The target is a DUF4258 domain-containing protein from Methanobacterium.

Target sequence: MTSPIAHALTRLSECNQNQIEIGPHAKDRMEDRNINENLIYDYLVKKDVSGILQQRKNRFKLFYKQDDSRINHDLIIIIDFENSKEKDIKVVTTYEQSVKVRER

Starting nanobody, numbered sequentially along the chain: QVQLQESGGGLVQAGGSLRLSCVASGRLGESTLVVWFRQAPGKERKFVAAIIKKLRGYAESVKGRFTISRDNAKNTVHLQMNSLKPEDTAVYYCHSWDSKTDDDYWGKGTQVTVSS

Modelled complex:
Amino acid sequence: MTSPIAHALTRLSECNQNQIEIGPHAKDRMEDRNINENLIYDYLVKKDVSGILQQRKNRFKLFYKQDDSRINHDLIIIIDFENSKEKDIKVVTTYEQSVKVRER
Amino acid sequence: QVQLQESGGGLVQAGGSLRLSCVASGRLGESTLVVWFRQAPGKERKFVAAIIKKLRGYAESVKGRFTISRDNAKNTVHLQMNSLKPEDTAVYYCHSWDSKTDDDYWGKGTQVTVSS
């Protein structure tokens, strides 16, 4: 029997960029935080998840190490899985978080 | 039918490192998820890390310390465990799951003991 996190990773591994929705609220938050939308697509589609927590039945907090080792902040992407034919993943919000918080 | 065999466990002092290996007897397909779980005495099995295709994921408690990787040529998945803590002491199990066939297989486990 596979954990919810393992199922989430499988769904994420099968998802293409055209199946990801970034809603208006998330886009506003990204603009306020100076986070590029294409970076979010790139991370969700191509990058390793350095940590994952289930927040709700369909909601997961994804931790990503940034590419530059001099950066001491994780990129956090919170997603919901959807049961839509067009979109499988909805980005709820995103932000940067100090790696010292990750160690807790 | 796939058989999984873990190796690389042992006794190590806190702060040390171990590298676990999970060797599959048959080819692991691209859709096959491989997961490391661990189980401490008297407790439930807990998720540690997983790999499917190029995607890797980790439990919060091990992120930044453990790295999962896959060597397709050797049909092997590795778990590199750095900065080990006594809380990491457990039997570590390798598990494979194919989402298309719903077949799953478990290894027999390898003991990791971290002394303070």

Every structure and every shift in binding described here comes from computation, not from an experiment.

The first design makes three edits in the nanobody's CDR2 loop: isoleucine 52 to methionine, lysine 53 to methionine and leucine 55 to isoleucine. The starting nanobody cannot be placed reliably on the target, so the old residues have no known partners. Predicted affinity goes down. The variant is no easier to place, leaving no contacts to explain the drop, and the starting sequence remains the current lead.

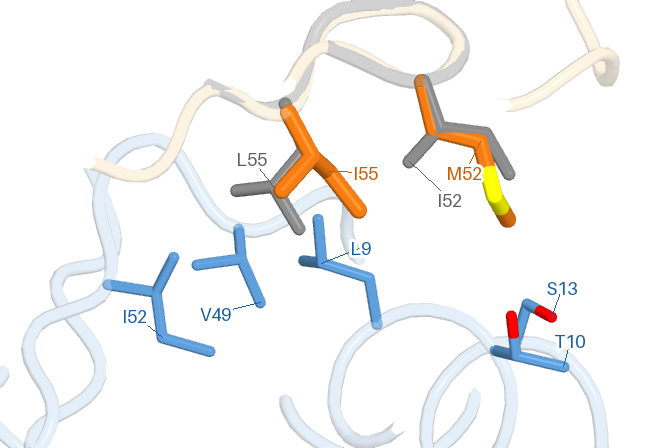
The isoleucine 52 to methionine and leucine 55 to isoleucine edits near target Leu9, Thr10 and Ser13, with the old binder laid onto the new pose, old side chains in gray, new ones in orange and target residues in blue. In every panel, a dashed line is a polar contact in that particular model; the text goes by what most predictions agree on, which may be fewer bonds.

Next comes glycine 57 to tryptophan, which trades the smallest residue for the largest at a CDR2 position with no established contacts. With this edit in place, the binder is predicted to underperform the current lead. Its position stays uncertain, so a lack of room for the ring is only a guess.

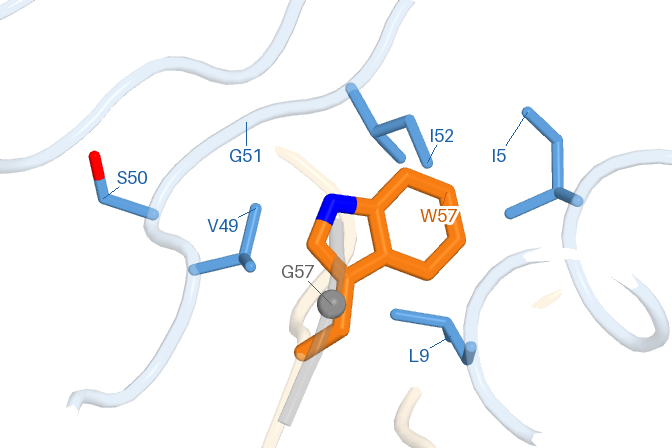
The glycine 57 to tryptophan edit, with target Ile5, Leu9 and Val49 through Ile52.

Another design combines isoleucine 52 to histidine and arginine 56 to phenylalanine in CDR2 with tryptophan 97 to asparagine in CDR3, again with no known contacts to go on. What happens to predicted binding is that it falls. No dependable binding mode emerges to show why, and the edits are dropped.

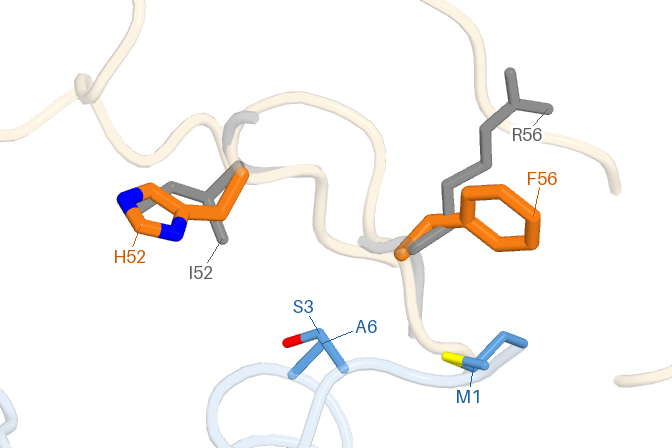
The isoleucine 52 to histidine and arginine 56 to phenylalanine edits near target Met1, Ser3 and Ala6, with the old binder laid onto the new pose.

Two small additions follow, glycine 57 to alanine in CDR2 and aspartate 104 to glutamate in CDR3. Neither old residue has an identifiable partner. Computed affinity after this pair is greatly improved, and the design becomes the current lead.

The nanobody now settles into a definite position. Its Ala57 rests against Leu9 on a target helix and Val49 on a target strand, while its Glu104 grazes the target's Met1 and Thr2. A methyl group plausibly suits that hydrophobic spot, and alanine also restrains the backbone more than glycine does. The edits arrive together, though, so they share the credit.

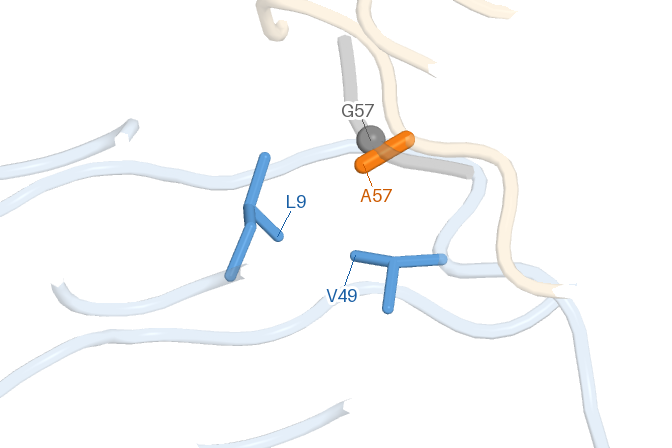
The glycine 57 to alanine edit, with target Leu9 and Val49.

In CDR1, the next edit is leucine 33 to isoleucine, at a residue that leans on the target's Ala6. It would seem from the prediction that this leaves affinity much higher, and Ile33 joins the current lead. The new side chain keeps Ala6 and also reaches the target's Leu9, one helical turn along. Isoleucine is the same size as leucine but branches closer to the backbone, so the gain probably reflects a better fit to the helix surface.

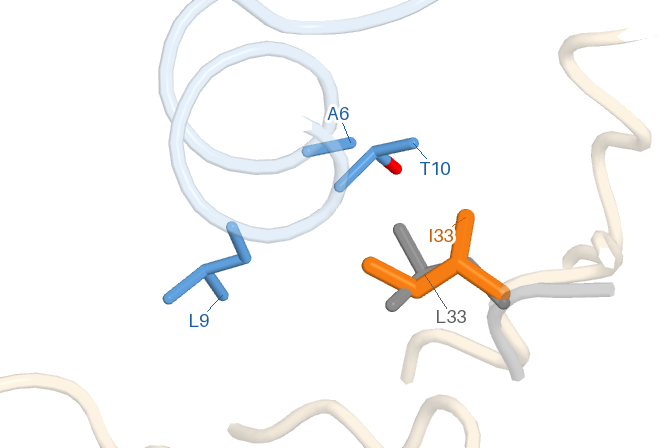
The leucine 33 to isoleucine edit, with target Ala6, Leu9 and Thr10.

The binder's isoleucine 52 to valine edit trims one carbon from a side chain lying against the target's Thr10 and Ser13. The affinity prediction comes back essentially flat. Valine keeps Ser13 and lets go of Thr10, which suggests that the latter contact contributes little. The current lead keeps its isoleucine.

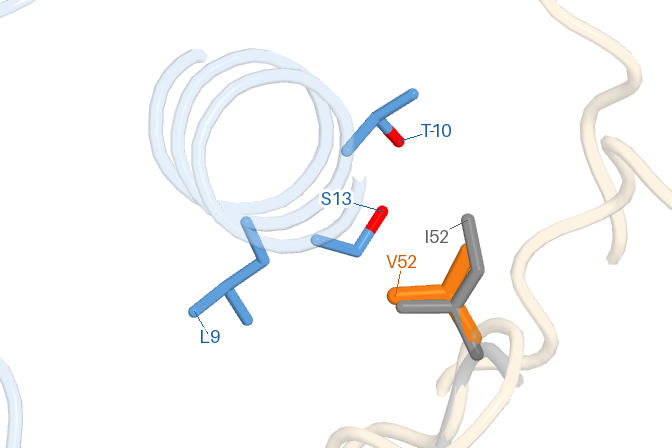
The isoleucine 52 to valine edit, with target Leu9, Thr10 and Ser13.

The next design spans all three loops: isoleucine 33 to valine, leucine 55 to arginine and glutamate 104 to glutamine. In the current lead, Ile33 touches the target's Ala6 and Leu9, Leu55 nestles among its Leu9, Leu12, Ser13 and Asp48, and Glu104 now hydrogen bonds to its Thr2 and Met1 backbone. With these edits, the binder is expected to fall far short of the current lead.

Val33 only skims the helix, and Gln104 loses the hydrogen bonds. Arg55 leaves the leucine's partners to bond with the backbone of target Leu44, Val45 and Lys47. Those bonds, and a new contact between the binder's Trp97 and target Ala6, apparently cannot repay the losses at three sites.

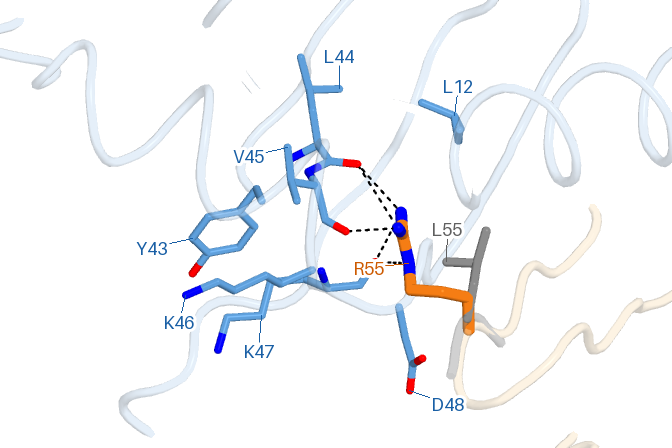
The leucine 55 to arginine edit, with target Leu12 and Tyr43 through Asp48.

Back in CDR2, a design tries isoleucine 52 to leucine, arginine 56 to lysine and tyrosine 58 to phenylalanine. The binder's Ile52 touches target Thr10 and Ser13, Arg56 forms a salt bridge with target Asp48, and Tyr58 lies against target Ser50. Both Arg56 and Tyr58 also pair with the target strand through backbone hydrogen bonds. Predicted binding drops sharply. The model can no longer place the nanobody with any certainty, so the contacts don't reveal which of these conservative-looking edits is costly.

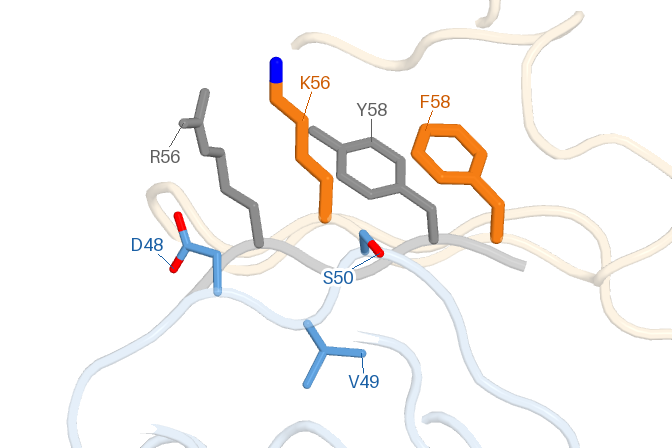
The arginine 56 to lysine and tyrosine 58 to phenylalanine edits, with target Asp48, Val49 and Ser50.

Then come leucine 55 to phenylalanine, alanine 57 to histidine and serine 99 to glutamate. Leu55 and Ala57 both meet the target's Leu9, while Ser99, in CDR3, brushes its Thr10 and Glu14. Modelled affinity after these edits is greatly reduced, and the complex loses its definition. Two rings may crowd the area around Leu9, and the new glutamate may repel the target's Glu14, but the effects cannot be separated.

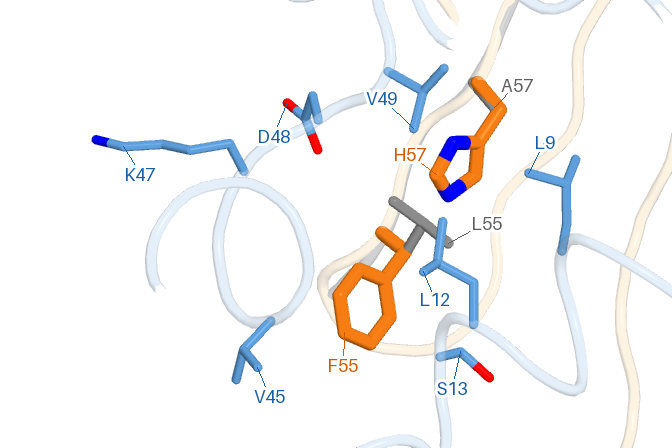
The leucine 55 to phenylalanine and alanine 57 to histidine edits near target Leu9, Leu12 and Val49, with the variant laid onto the earlier design's pose.

The following design pairs leucine 55 to isoleucine with tyrosine 58 to isoleucine. Leu55 reaches from the target helix to Asp48, and the backbone of Tyr58 bonds to the target's Val49 and Ile52. It would seem that the pair leaves predicted affinity far lower.

Ile55 holds on to target Leu12 and Ser13 but loses Leu9 and Asp48. Ile58 sits loosely by the strand without the backbone bonds, and added contact between the binder's Glu104 and target Met1 does not compensate. Branching next to the backbone may keep this stretch of CDR2 from seating properly.

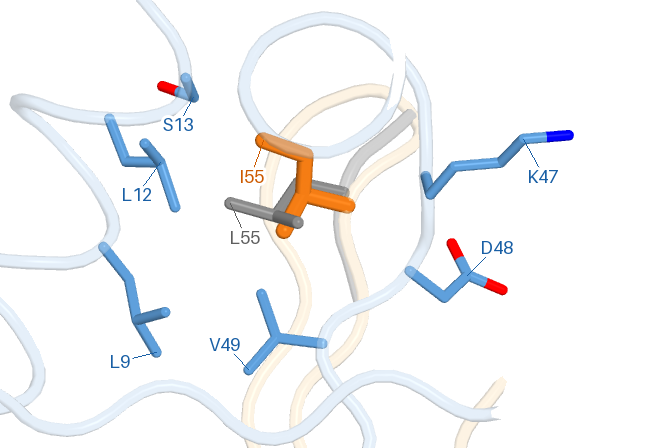
The leucine 55 to isoleucine edit, with target Leu9, Leu12, Ser13 and Asp48.

Next are isoleucine 33 to lysine, leucine 55 to phenylalanine and alanine 59 to leucine. The first two residues share the target's Leu9, and Ala59 lightly contacts its Ser50, Gly51 and Ile52. The forecast for affinity is steeply down, with no trustworthy arrangement of the two proteins. A charge against the hydrophobic helix face is a plausible culprit, as is the added bulk in CDR2.

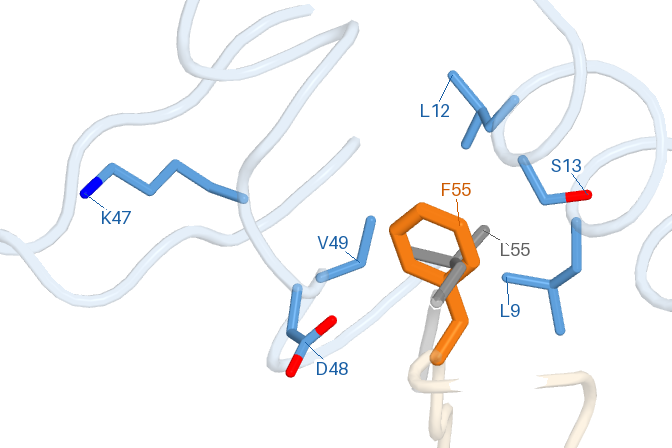
The leucine 55 to phenylalanine edit, with target Leu9, Leu12, Ser13 and Val49.

Another trio is isoleucine 33 to serine, leucine 55 to isoleucine and glutamate 104 to aspartate. These replace two residues that grip the target helix and one that hydrogen bonds to the start of the target chain. With them in place, the binder appears in the model to trail the current lead by a wide margin, and where it sits becomes unclear. Serine offers less hydrophobic surface and aspartate has less reach, so several supports may weaken at once.

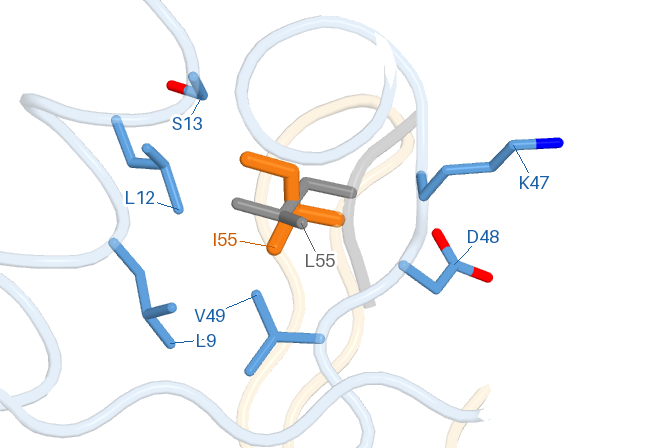
The leucine 55 to isoleucine edit, with target Leu9, Leu12, Ser13 and Lys47 through Val49.

The next design makes arginine 56 to lysine, tyrosine 58 to serine and, at the base of CDR3, histidine 95 to isoleucine. Arg56 carries the salt bridge to target Asp48, Tyr58 covers target Ser50, and His95 has no lasting contact. What happens to predicted binding is that it goes up, and all three edits enter the current lead.

The salt bridge and the ring's contact disappear, but Lys56 and Ser58 keep the backbone hydrogen bonds. The binder's Glu60 adds another to target Ile52, and its Lys63 reaches target Gly51. Ile95 only grazes target Met1. Elsewhere, the binder's Trp97 trades target Thr2 and Thr10 for Met1, and Ile33 loses Leu9. A small residue at 58 may let the strands pair over a longer stretch, although no edit is tested alone. Lys56 also featured in an earlier, much weaker prediction, so its neighbors seem to matter.

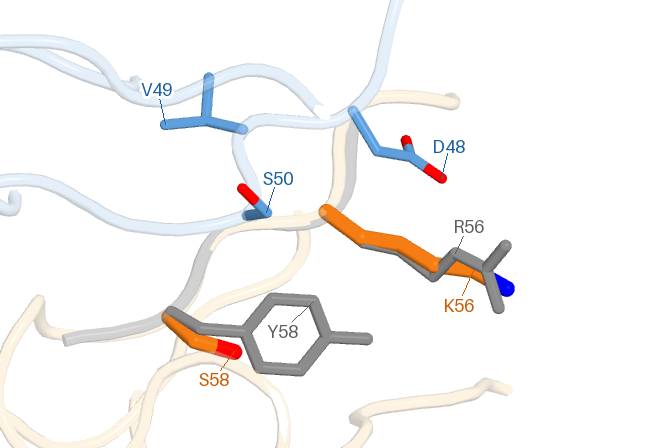
The arginine 56 to lysine and tyrosine 58 to serine edits, with target Asp48, Val49 and Ser50.

Serine 58 to proline and alanine 59 to threonine follow. Ser58 makes backbone bonds to the target's Val49 and Ile52, and Ala59 sits lightly beside the same strand. Predicted affinity after these edits is much reduced, and no clear binding mode survives. Proline has no backbone NH to donate and fits poorly in a paired strand, which makes it the likelier cause, though threonine may contribute.

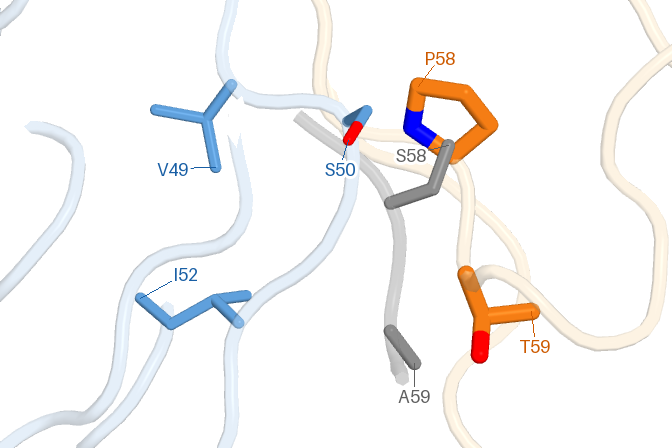
The serine 58 to proline and alanine 59 to threonine edits, with target Val49, Ser50 and Ile52.

A single CDR3 edit, glutamate 104 to isoleucine, replaces a residue that lies against the target's Met1 and hydrogen bonds to its backbone. It would seem that this leaves computed affinity lower. Isoleucine makes only glancing contact with Met1, and the binder's Trp97 shifts from Met1 to Thr2. The lost hydrogen bond is the likely reason, since a hydrocarbon side chain cannot supply it.

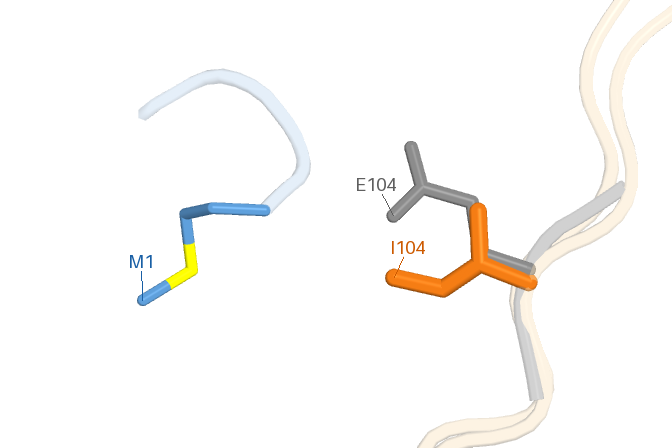
The glutamate 104 to isoleucine edit, with target Met1.

Now isoleucine 33 to valine is combined with serine 99 to glutamine and aspartate 102 to tyrosine. Ile33 rests on the target's Ala6, while the two CDR3 residues are marginal, Ser99 near target Thr10 and Glu14 and Asp102 near target Met1. The affinity prediction points strongly down, and the nanobody's placement turns unreliable. Valine may be too short for the helix, as it seemed earlier, or the larger CDR3 side chains may get in the way.

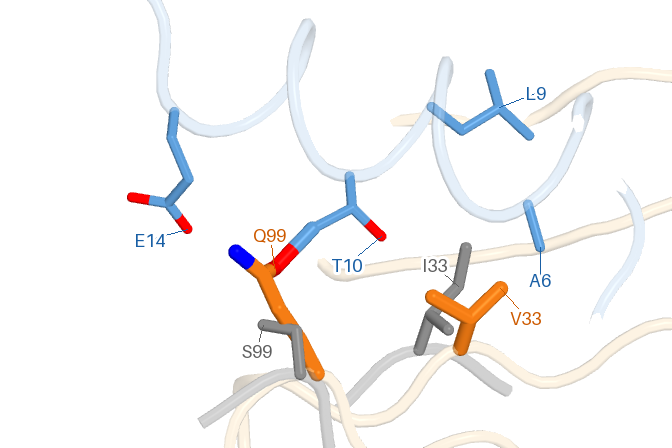
The isoleucine 33 to valine and serine 99 to glutamine edits, with target Ala6, Leu9, Thr10 and Glu14.

Isoleucine 33 to phenylalanine and serine 58 to valine change one residue facing the target's Ala6 and another paired with its strand. With both in place, the binder is predicted to do far worse than the current lead, and the model finds no convincing fit. The ring may be too large for the helix face, and valine brings the same early branching as isoleucine did at 58. Either could be responsible.

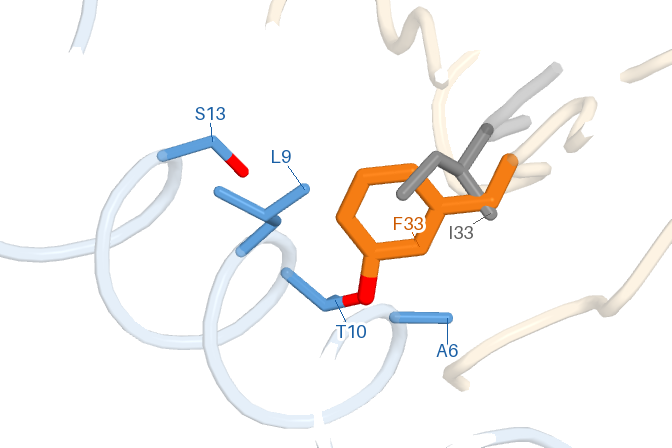
The isoleucine 33 to phenylalanine edit, with target Ala6, Leu9, Thr10 and Ser13.

In CDR1, valine 35 to threonine swaps a methyl for a hydroxyl on a residue that just reaches the target's Ala6. Predicted binding goes down. Threonine keeps that faint contact, but the binder's Lys63 loses target Gly51, its Trp97 moves from target Met1 to Thr2, and its Glu104 gains a bond to the Thr2 backbone. The local contact doesn't explain the decline, though a polar group here may subtly shift how the nanobody sits.

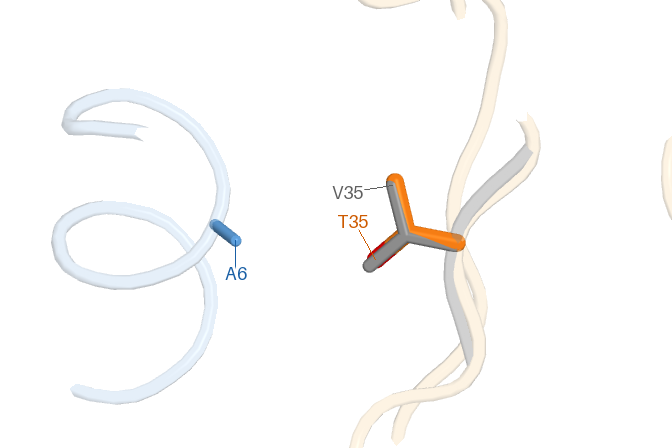
The valine 35 to threonine edit, with target Ala6.

The best design overall is therefore the current lead, predicted to bind far better than the start and with a confidently modelled interface. It carries six edits: leucine 33 to isoleucine, arginine 56 to lysine, glycine 57 to alanine, tyrosine 58 to serine, histidine 95 to isoleucine and aspartate 104 to glutamate.

Final sequence: QVQLQESGGGLVQAGGSLRLSCVASGRLGESTIVVWFRQAPGKERKFVAAIIKKLKASAESVKGRFTISRDNAKNTVHLQMNSLKPEDTAVYYCISWDSKTDDEYWGKGTQVTVSS

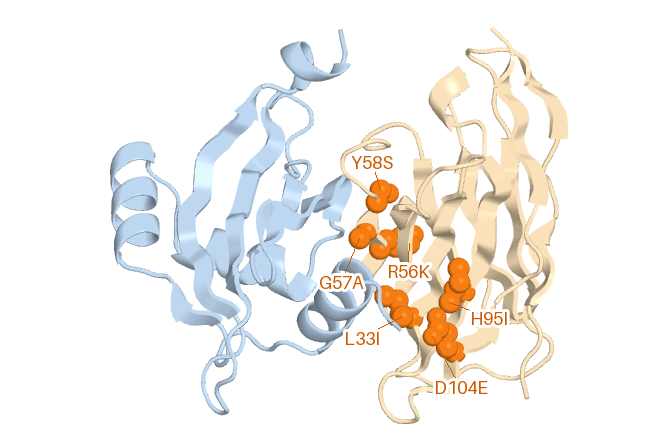
The whole final complex, with the target in pale blue, the binder in pale orange and side chains that differ from the start as orange spheres.

Against this target, the predictions favor closely fitted hydrophobic side chains along the helix. That means isoleucine at binder position 33 against Ala6, leucine at 55 against Leu9, Leu12 and Ser13, and alanine at 57 between Leu9 and Val49. Binder position 52 accepts isoleucine or valine, while 35 prefers valine to threonine. The nanobody's framework adds Phe47 against target Ile5, Leu9 and Ile52, and Phe37 against Ser3, though neither is varied here.

Along the target strand, the predictions favor backbone pairing through binder positions 56, 58 and 60, with a small serine at 58 in the best combination. The salt bridge to target Asp48 appears dispensable there, while the binder's Lys63 forms one with target Asp74. At the start of the target chain, the favored arrangement has Trp97 against Met1 and His7, and a glutamate at 104 to hydrogen bond with the Met1 backbone.

The choices to avoid, mostly inferred from combined edits, are rings at binder positions 33, 55 and 57, short or polar residues at 33, arginine or isoleucine at 55, proline, valine or isoleucine at 58, and a residue at 104 that gives up the hydrogen bond.